Q: What surface does the binder cover on this target, small ribosomal subunit protein cS23 from Euglena myxocylindracea? The binder is an antibody Fv, numbered sequentially along each chain.

Target: MQKFVWKVVCLENKIAICLDQQLADKTSPVTEYFFWPQSDAWDELNKLLESKPWITLSNRIFVLNILTDLINYWDEKKSFDQSDWPLLKEKFPDVVFIYIK

Starting design: VH: EVQLVESGGGLVQPGGSLRLSCAASGFYFFLYSMNWVRQAPGKGLEWVGEIKSIPDGSTTHYAESVKGRFTISRDDSKNSLYLQMNSLKTEDTAVYYCARSFYGYGKSSGSGGRFDPWGQGTTVTVSS VL: DIVMTQTPLSLSVTPGQPASISCKSSQSLEPFPGLNLLNWVLQKPGQSPQRLIYEASNRSSGVPDRFSGSGSGTDFTLKISRVEAEDVGVYYCMQTFDLPTFGQGTKLEIK

Predicted structure:
């Protein structure tokens, strides 16, 4: 059963974002890391996902909608720290958040 | 510019030890998995081992030929990858390359790593 | 470990002619239909390896379009439509489905 998971690494003034695909206990990257707000990644990610023939239109729309909601939420908050994690997990249950600092 | 530079190669006796370094620049080192790949004189490429990125838990995996003798580590504050080689054998003689890779989240080995870039290599010679 | 087998191991080609290199794996490298975790790497004389192809058919940035990768499952092919002098070197296939392993290499020469 194939699953797509956004991975988000929380940094001080930005987030590093990539999409992984999962098969059983293994994952494979679909995308490289993109940095928000450093670059507008939505159009590039849409093109990249469209170029992968095993990614359906339905899956592409699903993952991009999550990304859009995540980016909009980031633009409101401007940072994520550990006190935000309970709400982040509740709002984005399909996203893996990684806080290193 | 993305760059990897290996160092620490040299001549060592069988049973000896040597530590290789790989200095990284031009990218967020902590976000990537790193690998050691070697090439014996006149031979092909052989993967030695990996250390996953910080987000992926920095877990290590080794080729069977070096397991228990080699240890891979990273110091993300210095953007540096290391290979500690112990109990060296003559068959460990090779040019050692470091290579950046990018994997999906998880503790499992493999899963779509993209080996780019590669360093220029450092030569290890194990002989009496 | 997944065993990667390349043929031929050596190839002499007249400039301007095509070349084809086969790579076979001991098990499928295709976790999903259309995704194949196979890479092609070139090592030019006196140089370090460089990536040519990832995911069986995607050219890395800066790789000329005369290079193409194809195949799925256990059978893969690298083709060079018109060999040039700069293409000399050793070509390796490499899987990243599990612990990475390389083919034996195919040495390409100009005759």
């Amino acid at each position: 059963m194939q699953k797509f998971v956004w991975k988000v690494v929380c940094l001080e003034n930005k987030i590093a974002i990539c999409l992984d695909q999962q098969l059983a206990d293994k994952t494979s990257p679909v995308t490289e890391y993109f940095f928000w707000p450093q670059s507008d990644a939505w159009d590039e990610l849409n093109k990249l996902l469209e170029s992968k023939p095993w990614i359906t239109l339905s899956n592409r729309i699903f993952v991009l909608n999550i990304l859009t909601d995540l980016i909009n939420y980031w633009d409101e908050k401007k940072s994520f720290d550990q006190s935000d994690w309970p709400l982040l997990k509740e709002k984005f249950p399909d996203v893996v958040f990684i806080y290193i600092k | 510019e993305v760059q990897l530079v290996e160092s620490g190669g040299g001549l060592v006796q069988p049973g000896g030890s040597l530590r290789l370094s790989c200095a990284a620049s031009g990218f967020y080192f902590f976000l990537y998995s790193m690998n050691w790949v070697r090439q014996a004189p006149g031979k092909g490429l052989e993967w030695v081992g990996e250390i996953k990125s910080i987000p992926d838990g920095s877990t290590t995996h080794y080729a069977e030929s070096v397991k228990g003798r080699f240890t891979i580590s990273r110091d993300d504050s210095k953007n540096s990858l290391y290979l500690q080689m112990n109990s060296l054998k003559t068959e460990d003689t090779a040019v050692y390359y470091c290579a950046r890779s990018f994997y999906g989240y998880g503790k499992s080995s493999g899963s779509g790593g993209r080996f780019d870039p590669w360093g220029q290599g450092t030569t290890v010679t194990v002989s009496s | 470990d997944i065993v990667m087998t390349q043929t031929p191991l050596s190839l002499s080609v007249t400039p301007g002619q095509p070349a084809s290199i086969s790579c076979k794996s001991s098990q499928s490298l295709e976790p999903f239909p259309g995704l194949n975790l196979l890479n092609w790497v070139l090592q030019k004389p006196g140089q370090s390896p460089q990536r040519l192809i990832y995911e069986a058919s995607n050219r890395s940035s800066g790789v000329p379009d005369r290079f193409s990768g194809s195949g799925s499952g256990t059978d893969f092919t690298l083709k060079i439509s018109r060999v040039e002098a700069e293409d000399v070197g050793v070509y390796y296939c490499m899987q990243t489905f599990d612990l990475p392993t390389f083919g034996q290499g195919t040495k390409l020469e100009i005759k």

A: It covers a face of strands and neighbouring loops, where hydrophobic patches lie among charged side chains. All structures and binding changes here are computed predictions, not measurements.

At the start, heavy-chain CDR-H1 and CDR-H2 lie over target Val9, Phe35 and Ile100, while CDR-H3 reaches target Asp20, Pro29 and Glu32. The light chain meets target Leu23, Lys26, Lys52 and Trp54.

Q: How does heavy-chain Y105G with light-chain L37F look for binding?

A: Unremarkable, with predicted binding about the same. Heavy-chain Tyr105 gives up its contacts with target Lys7, Asp20, Val96 and Ile98. Heavy-chain Tyr103 may compensate by hydrogen bonding to that lysine and aspartate, and light-chain Phe37 settles against target Ser28. The starting sequence remains the working design.

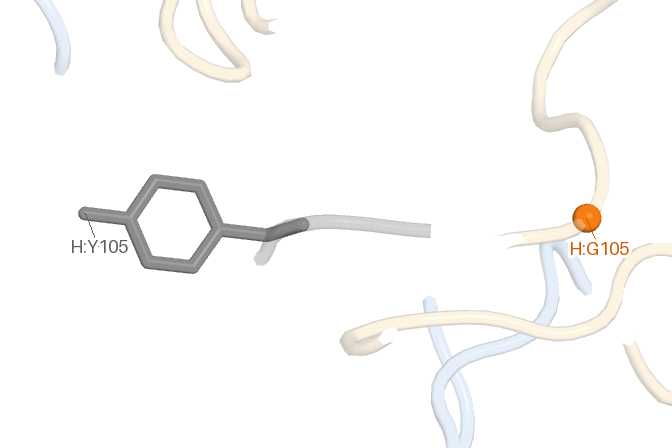
Heavy-chain Y105G, with the old binder laid onto the new pose, has the old side chain in gray and the new in orange; target residues, blue elsewhere, are too distant to draw. Only one of the repeated predictions is pictured each time, with dashes for its possible hydrogen bonds; the discussion ignores those that don't recur across predictions.

Q: With heavy-chain F30I, Y105G and R114Y plus light-chain F32Y, does the binder become less sticky?

A: No, it is predicted to be stickier, and this becomes the working design. In CDR-H3, Tyr114 hydrogen bonds to target Glu32, where arginine makes a salt bridge but sits near the like charge of target Lys52. Light-chain Tyr32 trades target Gln21 for Trp54, heavy-chain Ile30 keeps target Ile100 but loses Leu11, and heavy-chain Gly105 has no stable contact. Less repulsion may help, though no replacement can be credited alone.

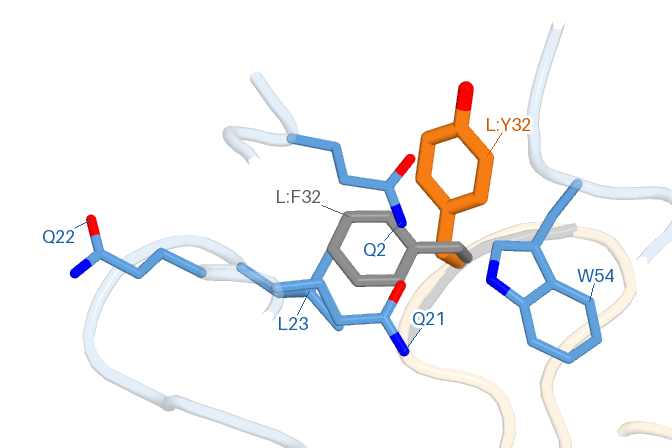
Light-chain F32Y is shown with target Gln2, Gln21, Leu23 and Trp54.

Q: Is complex formation favoured or disfavoured by heavy-chain Y103G with light-chain F97D?

A: Slightly favoured in the prediction, so both are carried forward. Asp97 in CDR-L3 keeps the backbone hydrogen bond to target Lys26 and swaps packing for a salt bridge with it. Heavy-chain Gly103 loses the tyrosine's hydrogen bonds to target Lys7 and Asp20, and only grazes Pro29.

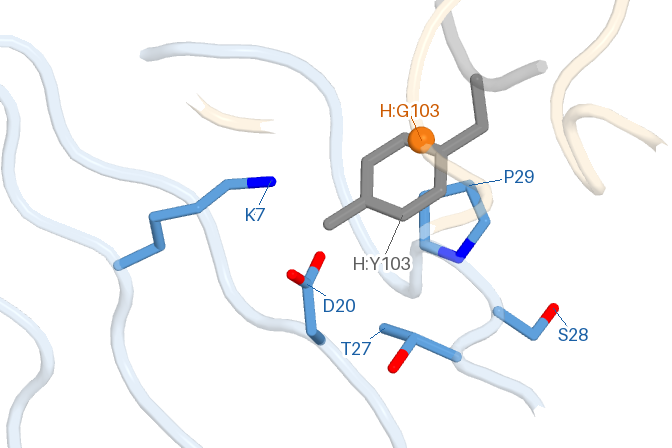
Heavy-chain Y103G is shown with target Lys7, Asp20 and Pro29.

Q: Describe the change in predicted affinity from heavy-chain Y28T with light-chain T96S.

A: Predicted affinity holds steady, and neither is kept. In CDR-H1, the shorter threonine retains target Phe35 but loses Leu11 and the hydrogen bond to Lys14. A new bond from heavy-chain Tyr32 to target Glu32 may offset that. Light-chain position 96 has no lasting contact either way.

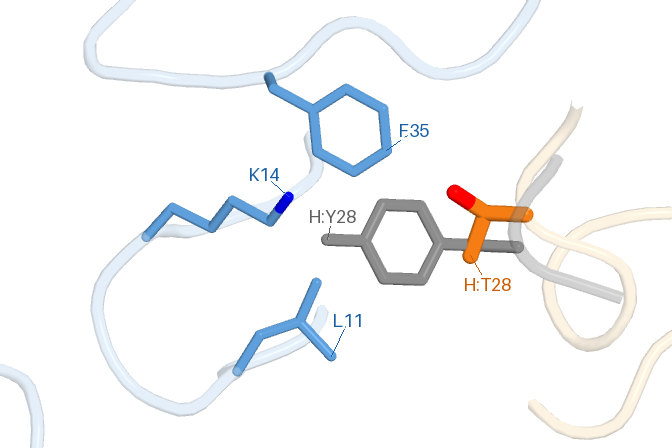
Heavy-chain Y28T is shown with target Leu11, Lys14 and Phe35.

Q: How does light-chain G34D look?

A: Predicted binding is unchanged, so the working design stays. The CDR-L1 glycine skims target Trp54, whereas aspartate rests on both Pro53 and Trp54. Meanwhile, the heavy chain loses packing against target Leu11 and Ile98, perhaps cancelling any gain.

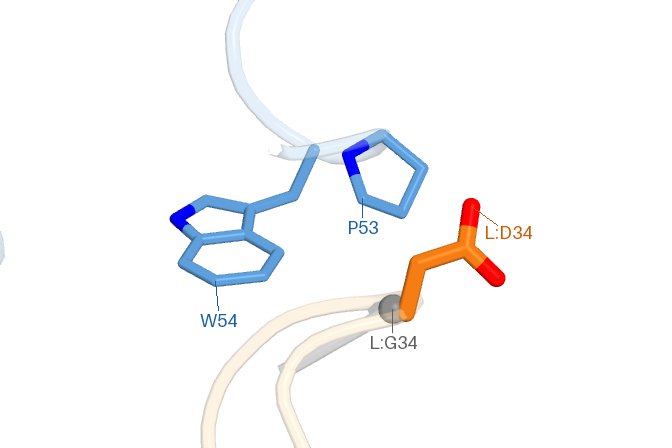
Light-chain G34D is shown with target Pro53 and Trp54.

Q: Does restoring tyrosine through heavy-chain G103Y make the binder less sticky?

A: Yes, less sticky as modelled, so glycine stays. Tyrosine regains hydrogen bonds to target Lys7 and Asp20 and lies along Thr27 to Pro29, yet CDR-H1 loses contact with target Leu11 and Ala16. Bulk here may disturb how the loops sit, despite the richer local contacts.

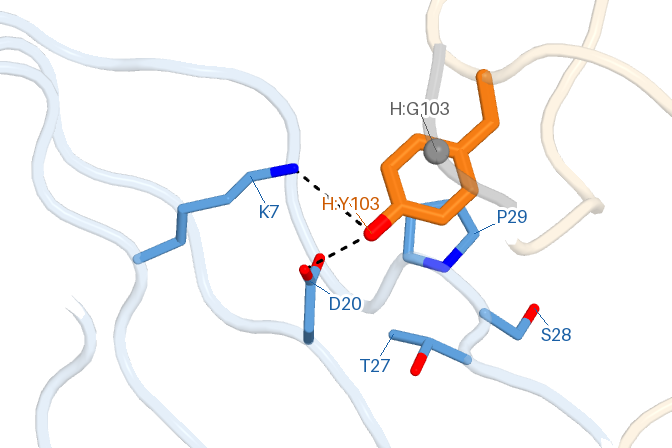
Heavy-chain G103Y is shown with target Lys7, Asp20 and Thr27 to Pro29.

Q: Is complex formation favoured by heavy-chain D56Q, G103Q and Y114R with light-chain E55Y?

A: It is predicted to be strongly disfavoured, and the variant is dropped. Salt bridges vanish between heavy-chain Asp56 and target Lys7, and between light-chain Glu55 and target Lys52. Heavy-chain Arg114 bridges to target Glu32, and heavy-chain Gln103 and light-chain Tyr55 bond to the target backbone, apparently without making up the cost. The lost charge pairs and added CDR-H3 bulk are both plausible causes.

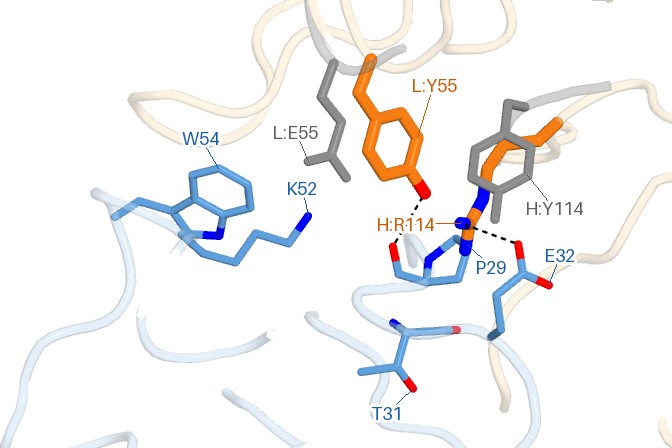
Heavy-chain Y114R and light-chain E55Y are shown with target Pro29, Glu32 and Lys52.

Q: What happens to predicted affinity with heavy-chain F102S and light-chain Y32F?

A: It stays level, and neither is adopted. Heavy-chain Ser102 loses the ring's packing against target Pro29 and Glu32. The binder shifts, and light-chain Phe32, lacking the hydrogen bond to target Gln2, leaves Trp54 for residues between Gln21 and Ser28.

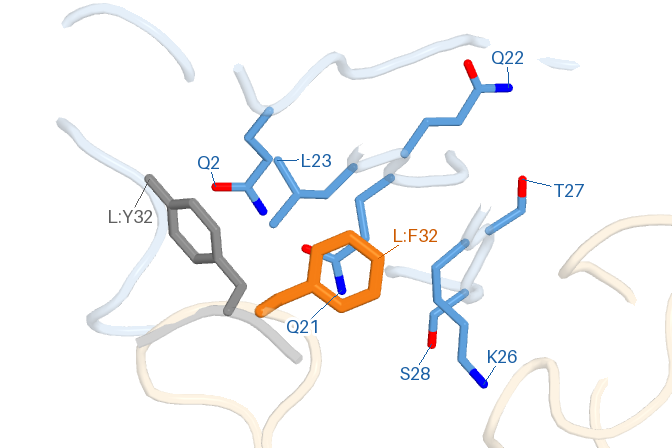
Light-chain Y32F is shown with target Gln2, Gln21, Leu23 and Lys26.

Q: How do heavy-chain G105F and Y114G look for binding?

A: Neutral in the prediction, leaving the working design as it is. Neither new residue holds a contact, and the tyrosine's bond to target Glu32 disappears. In a shifted pose, heavy-chain Tyr32 bonds to that glutamate instead, which may explain the tolerance.

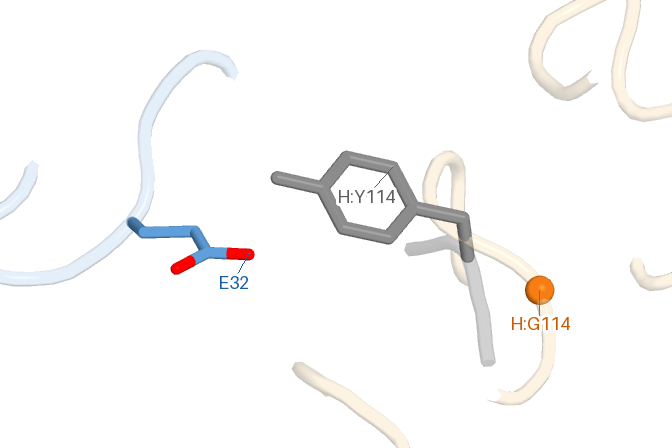
Heavy-chain Y114G is shown with target Glu32.

Q: Is the binder less sticky with heavy-chain K107N and S111H?

A: No, it is expected to be about equally sticky, and neither is kept. These CDR-H3 positions lose packing against target Asp25 and faint contact with Thr27 and Pro29. Nearby, heavy-chain Ser108 and Gly110 gain backbone hydrogen bonds to target Thr27, suggesting an adaptable loop.

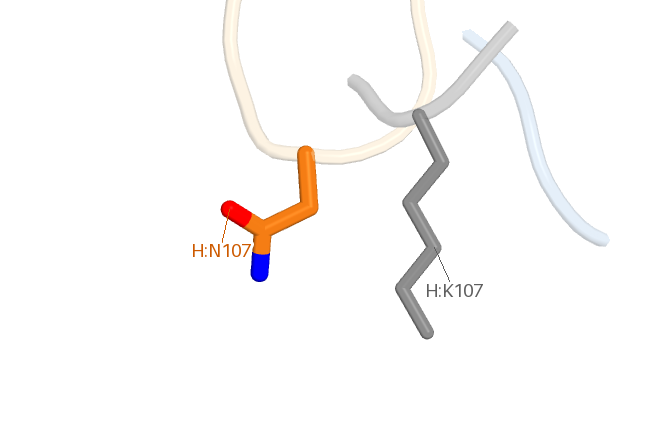
Heavy-chain K107N is shown with the old binder laid onto the new pose and no target residue near enough to draw.

Q: Does heavy-chain F102P favour or disfavour complex formation?

A: It favours it in the prediction and joins the working design. Proline covers target Pro29 and Glu32, as phenylalanine does. Heavy-chain Ile30 slips from target Ile100, but heavy-chain Tyr32 bonds to target Glu32, and the backbones of heavy-chain Gly105 and Gly110 bond to target Asp20 and Lys26. Proline restricts the backbone, so it may hold CDR-H3 in a suitable shape.

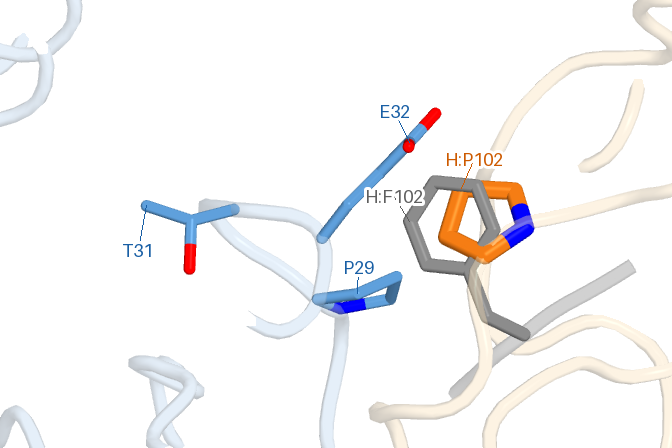
Heavy-chain F102P is shown with target Pro29, Thr31 and Glu32.

Q: Describe the change in predicted affinity from heavy-chain G110Y and Y114K.

A: There is essentially none, so both are set aside. Heavy-chain Tyr110 loses the backbone bond to target Lys26, and heavy-chain Lys114 hardly reaches target Glu32. New heavy-chain hydrogen bonds to target Lys7, Thr27 and Tyr33 may balance this.

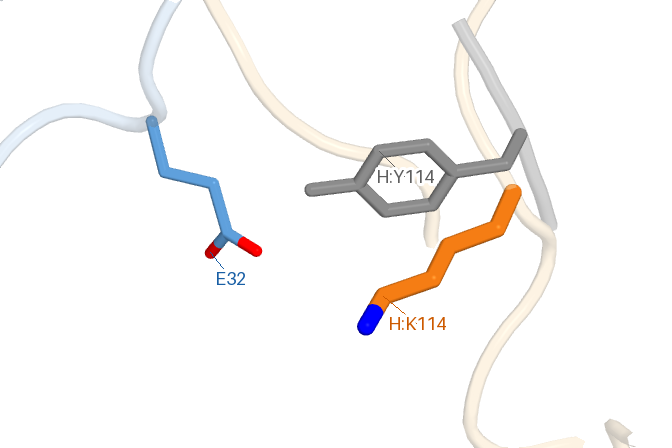
Heavy-chain Y114K is shown with target Glu32.

Q: How does light-chain P33L look for binding?

A: A little poor: predicted binding deteriorates slightly, and proline stays. Either residue only brushes target Trp54, so direct contacts do not explain it. Neighbouring light-chain Pro31 loses target Leu23, hinting at a changed CDR-L1 shape.

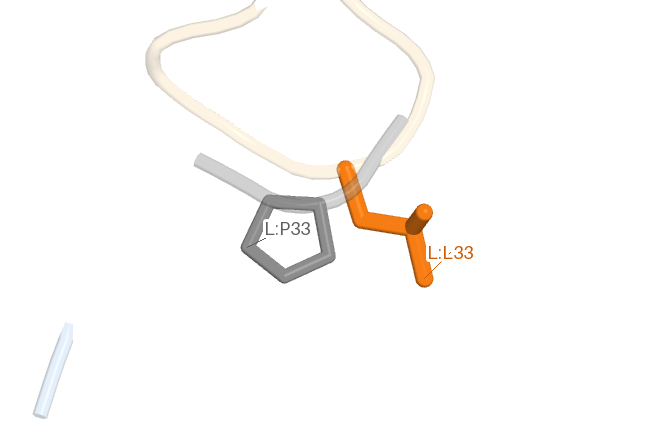
Light-chain P33L is shown with no target residue close enough to draw.

Q: With heavy-chain P55V and G103A, does the binder become less sticky?

A: Yes, far less sticky by prediction, and both are discarded. Pro55 in CDR-H2 nestles among target Val9, Tyr33, Ile98 and Ile100, while valine keeps only Val9 and Ile98. Heavy-chain Ile54 also loses target Ile100, and heavy-chain Ala103 now presses on target Pro29. Either poorer hydrophobic fit or the loss of glycine could be responsible.

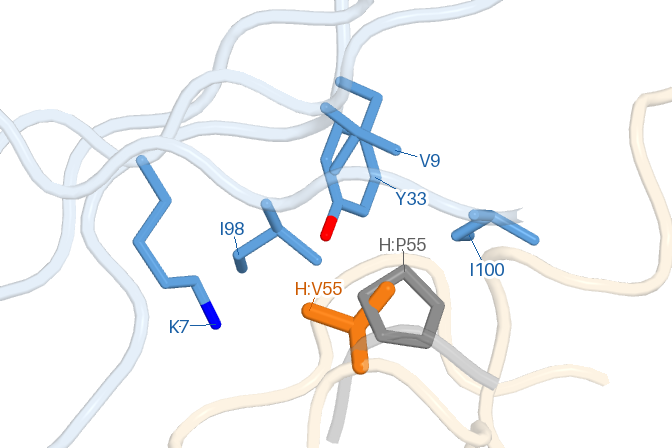
Heavy-chain P55V is shown with target Val9, Tyr33, Ile98 and Ile100.

Q: Is complex formation favoured or disfavoured by heavy-chain Y32F, P102F and G104P with light-chain D97Y?

A: Neither, as computed, and the working design stands. Heavy-chain Phe32 lacks the hydroxyl that bonds to target Glu32, and light-chain Tyr97 exchanges the salt bridge to target Lys26 for packing. Heavy-chain Phe102 adds target Thr31, while heavy-chain Pro104 rests on target Thr27 and Pro29. The new proline might stand in for the old one.

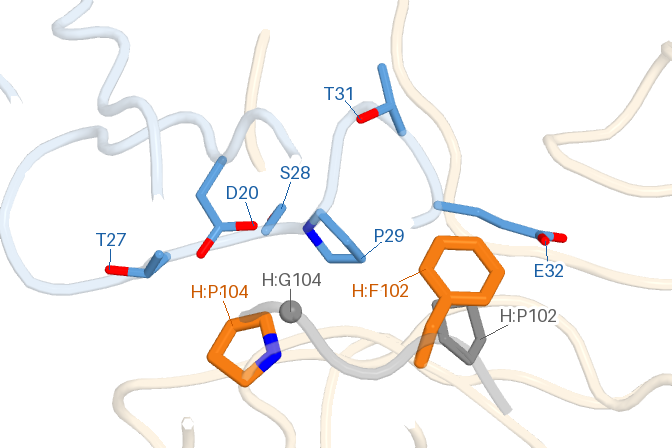
Heavy-chain G104P and P102F are shown near target Asp20, Thr27, Pro29 and Glu32, with the old binder laid onto the new pose.

Q: How does predicted affinity respond to heavy-chain G105Y and Y114R with light-chain L37F and D97F?

A: It falls, and none is kept. Heavy-chain Tyr105 bonds to target Thr27 instead of Asp20, and light-chain Phe37 meets target Leu23 and Ser28. Heavy-chain Arg114 pairs with target Glu32 but approaches Lys52, while light-chain Phe97 loses the salt bridge to target Lys26. A poorer charge match may contribute.

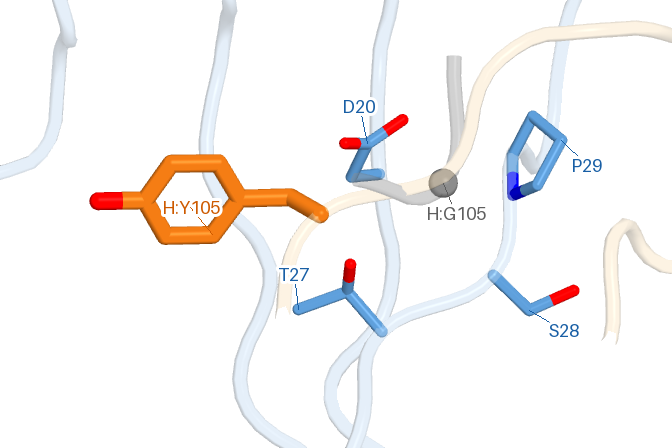
Heavy-chain G105Y is shown with target Asp20 and Thr27 to Pro29.

Q: How do heavy-chain I30V, S111L, G112A and Y114N look?

A: Very poor; predicted binding deteriorates sharply, and the variant is dropped. Heavy-chain Val30 gains packing against target Ile100, as does heavy-chain Leu111 along target Lys26 to Ser28. However, heavy-chain Ala112 and Asn114 hold no contact, and target Glu32 loses its bonds to heavy-chain positions 32 and 114. That loss may matter, but no replacement is isolated.

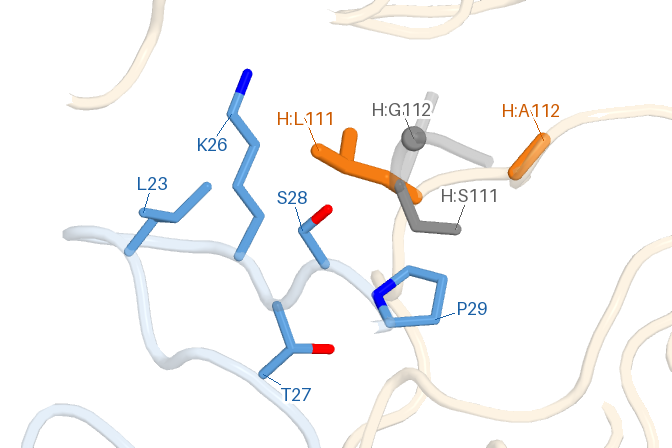
Heavy-chain S111L and G112A are shown with target Leu23 and Lys26 to Pro29.

Q: Does heavy-chain D56W make the binder less sticky?

A: Yes, much less sticky in the prediction, so aspartate stays. Tryptophan lies against target Lys7 but cannot form the salt bridge, and adjacent heavy-chain Pro55 loses target Val9. This suggests the site suits a small, negative side chain.

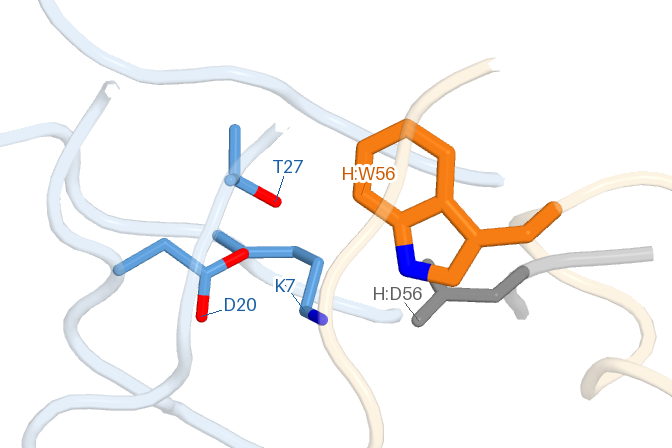
Heavy-chain D56W is shown with target Lys7, Asp20 and Thr27.

Q: Is complex formation favoured by heavy-chain S111T with light-chain G34W?

A: It is predicted to be disfavoured, and neither is adopted. Threonine keeps the backbone bond to target Ser28, and tryptophan adds packing against target Pro53 and Trp54. Heavy-chain contacts with target Val9, Pro29 and Glu32 are lost, so the local gain may come at the expense of the wider fit.

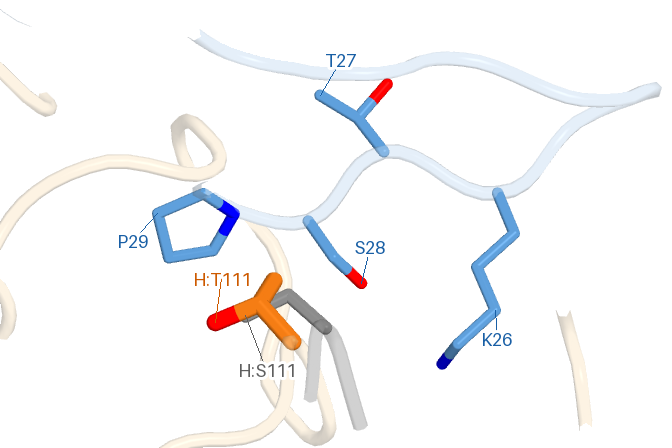
Heavy-chain S111T is shown with target Lys26 to Pro29.

Q: Which design comes out best overall?

A: The one carrying heavy-chain F30I, F102P, Y103G, Y105G and R114Y with light-chain F32Y and F97D. Its predicted binding is far better than the starting design's, and its interface is modelled with confidence.

Its sequence: VH: EVQLVESGGGLVQPGGSLRLSCAASGFYFILYSMNWVRQAPGKGLEWVGEIKSIPDGSTTHYAESVKGRFTISRDDSKNSLYLQMNSLKTEDTAVYYCARSPGGGGKSSGSGGYFDPWGQGTTVTVSS VL: DIVMTQTPLSLSVTPGQPASISCKSSQSLEPYPGLNLLNWVLQKPGQSPQRLIYEASNRSSGVPDRFSGSGSGTDFTLKISRVEAEDVGVYYCMQTDDLPTFGQGTKLEIK

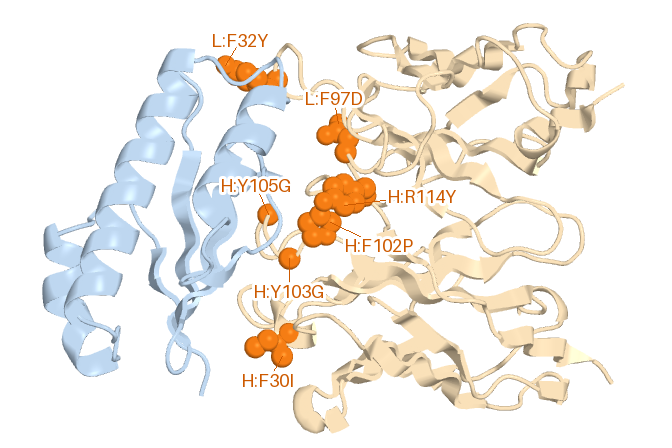
The whole complex is shown with the target pale blue, the binder pale orange and side chains that differ from the start as orange spheres.

Q: What does this target want from a binder?

A: The predictions favour acidic side chains facing its lysines. The clearest case is heavy-chain Asp56 at target Lys7. Light-chain Glu55 and Asp97 pair with target Lys52 and Lys26, though neither is tested alone.

They also favour close hydrophobic cover. Heavy-chain Tyr28, Leu31, Ile54 and Pro55 span the target patch around Val9, Tyr33, Phe35 and Ile100, while light-chain Pro31, Tyr32 and Leu35 cover target Leu23 and Trp54.

In heavy-chain CDR-H3, shape appears to matter more than bulk: Pro102 and Gly103 are preferred, with the loop's backbone bonding to target Asp20, Lys26 and Ser28. Heavy-chain Tyr32 and Tyr114 hydrogen bond to target Glu32, although some variants replace either without penalty.

The predictions argue against enlarging heavy-chain Gly103 or replacing heavy-chain Asp56, and less certainly against disturbing heavy-chain Pro55. Leucine in place of light-chain Pro33 costs a little. Added contacts alone are no reason to expect tighter binding.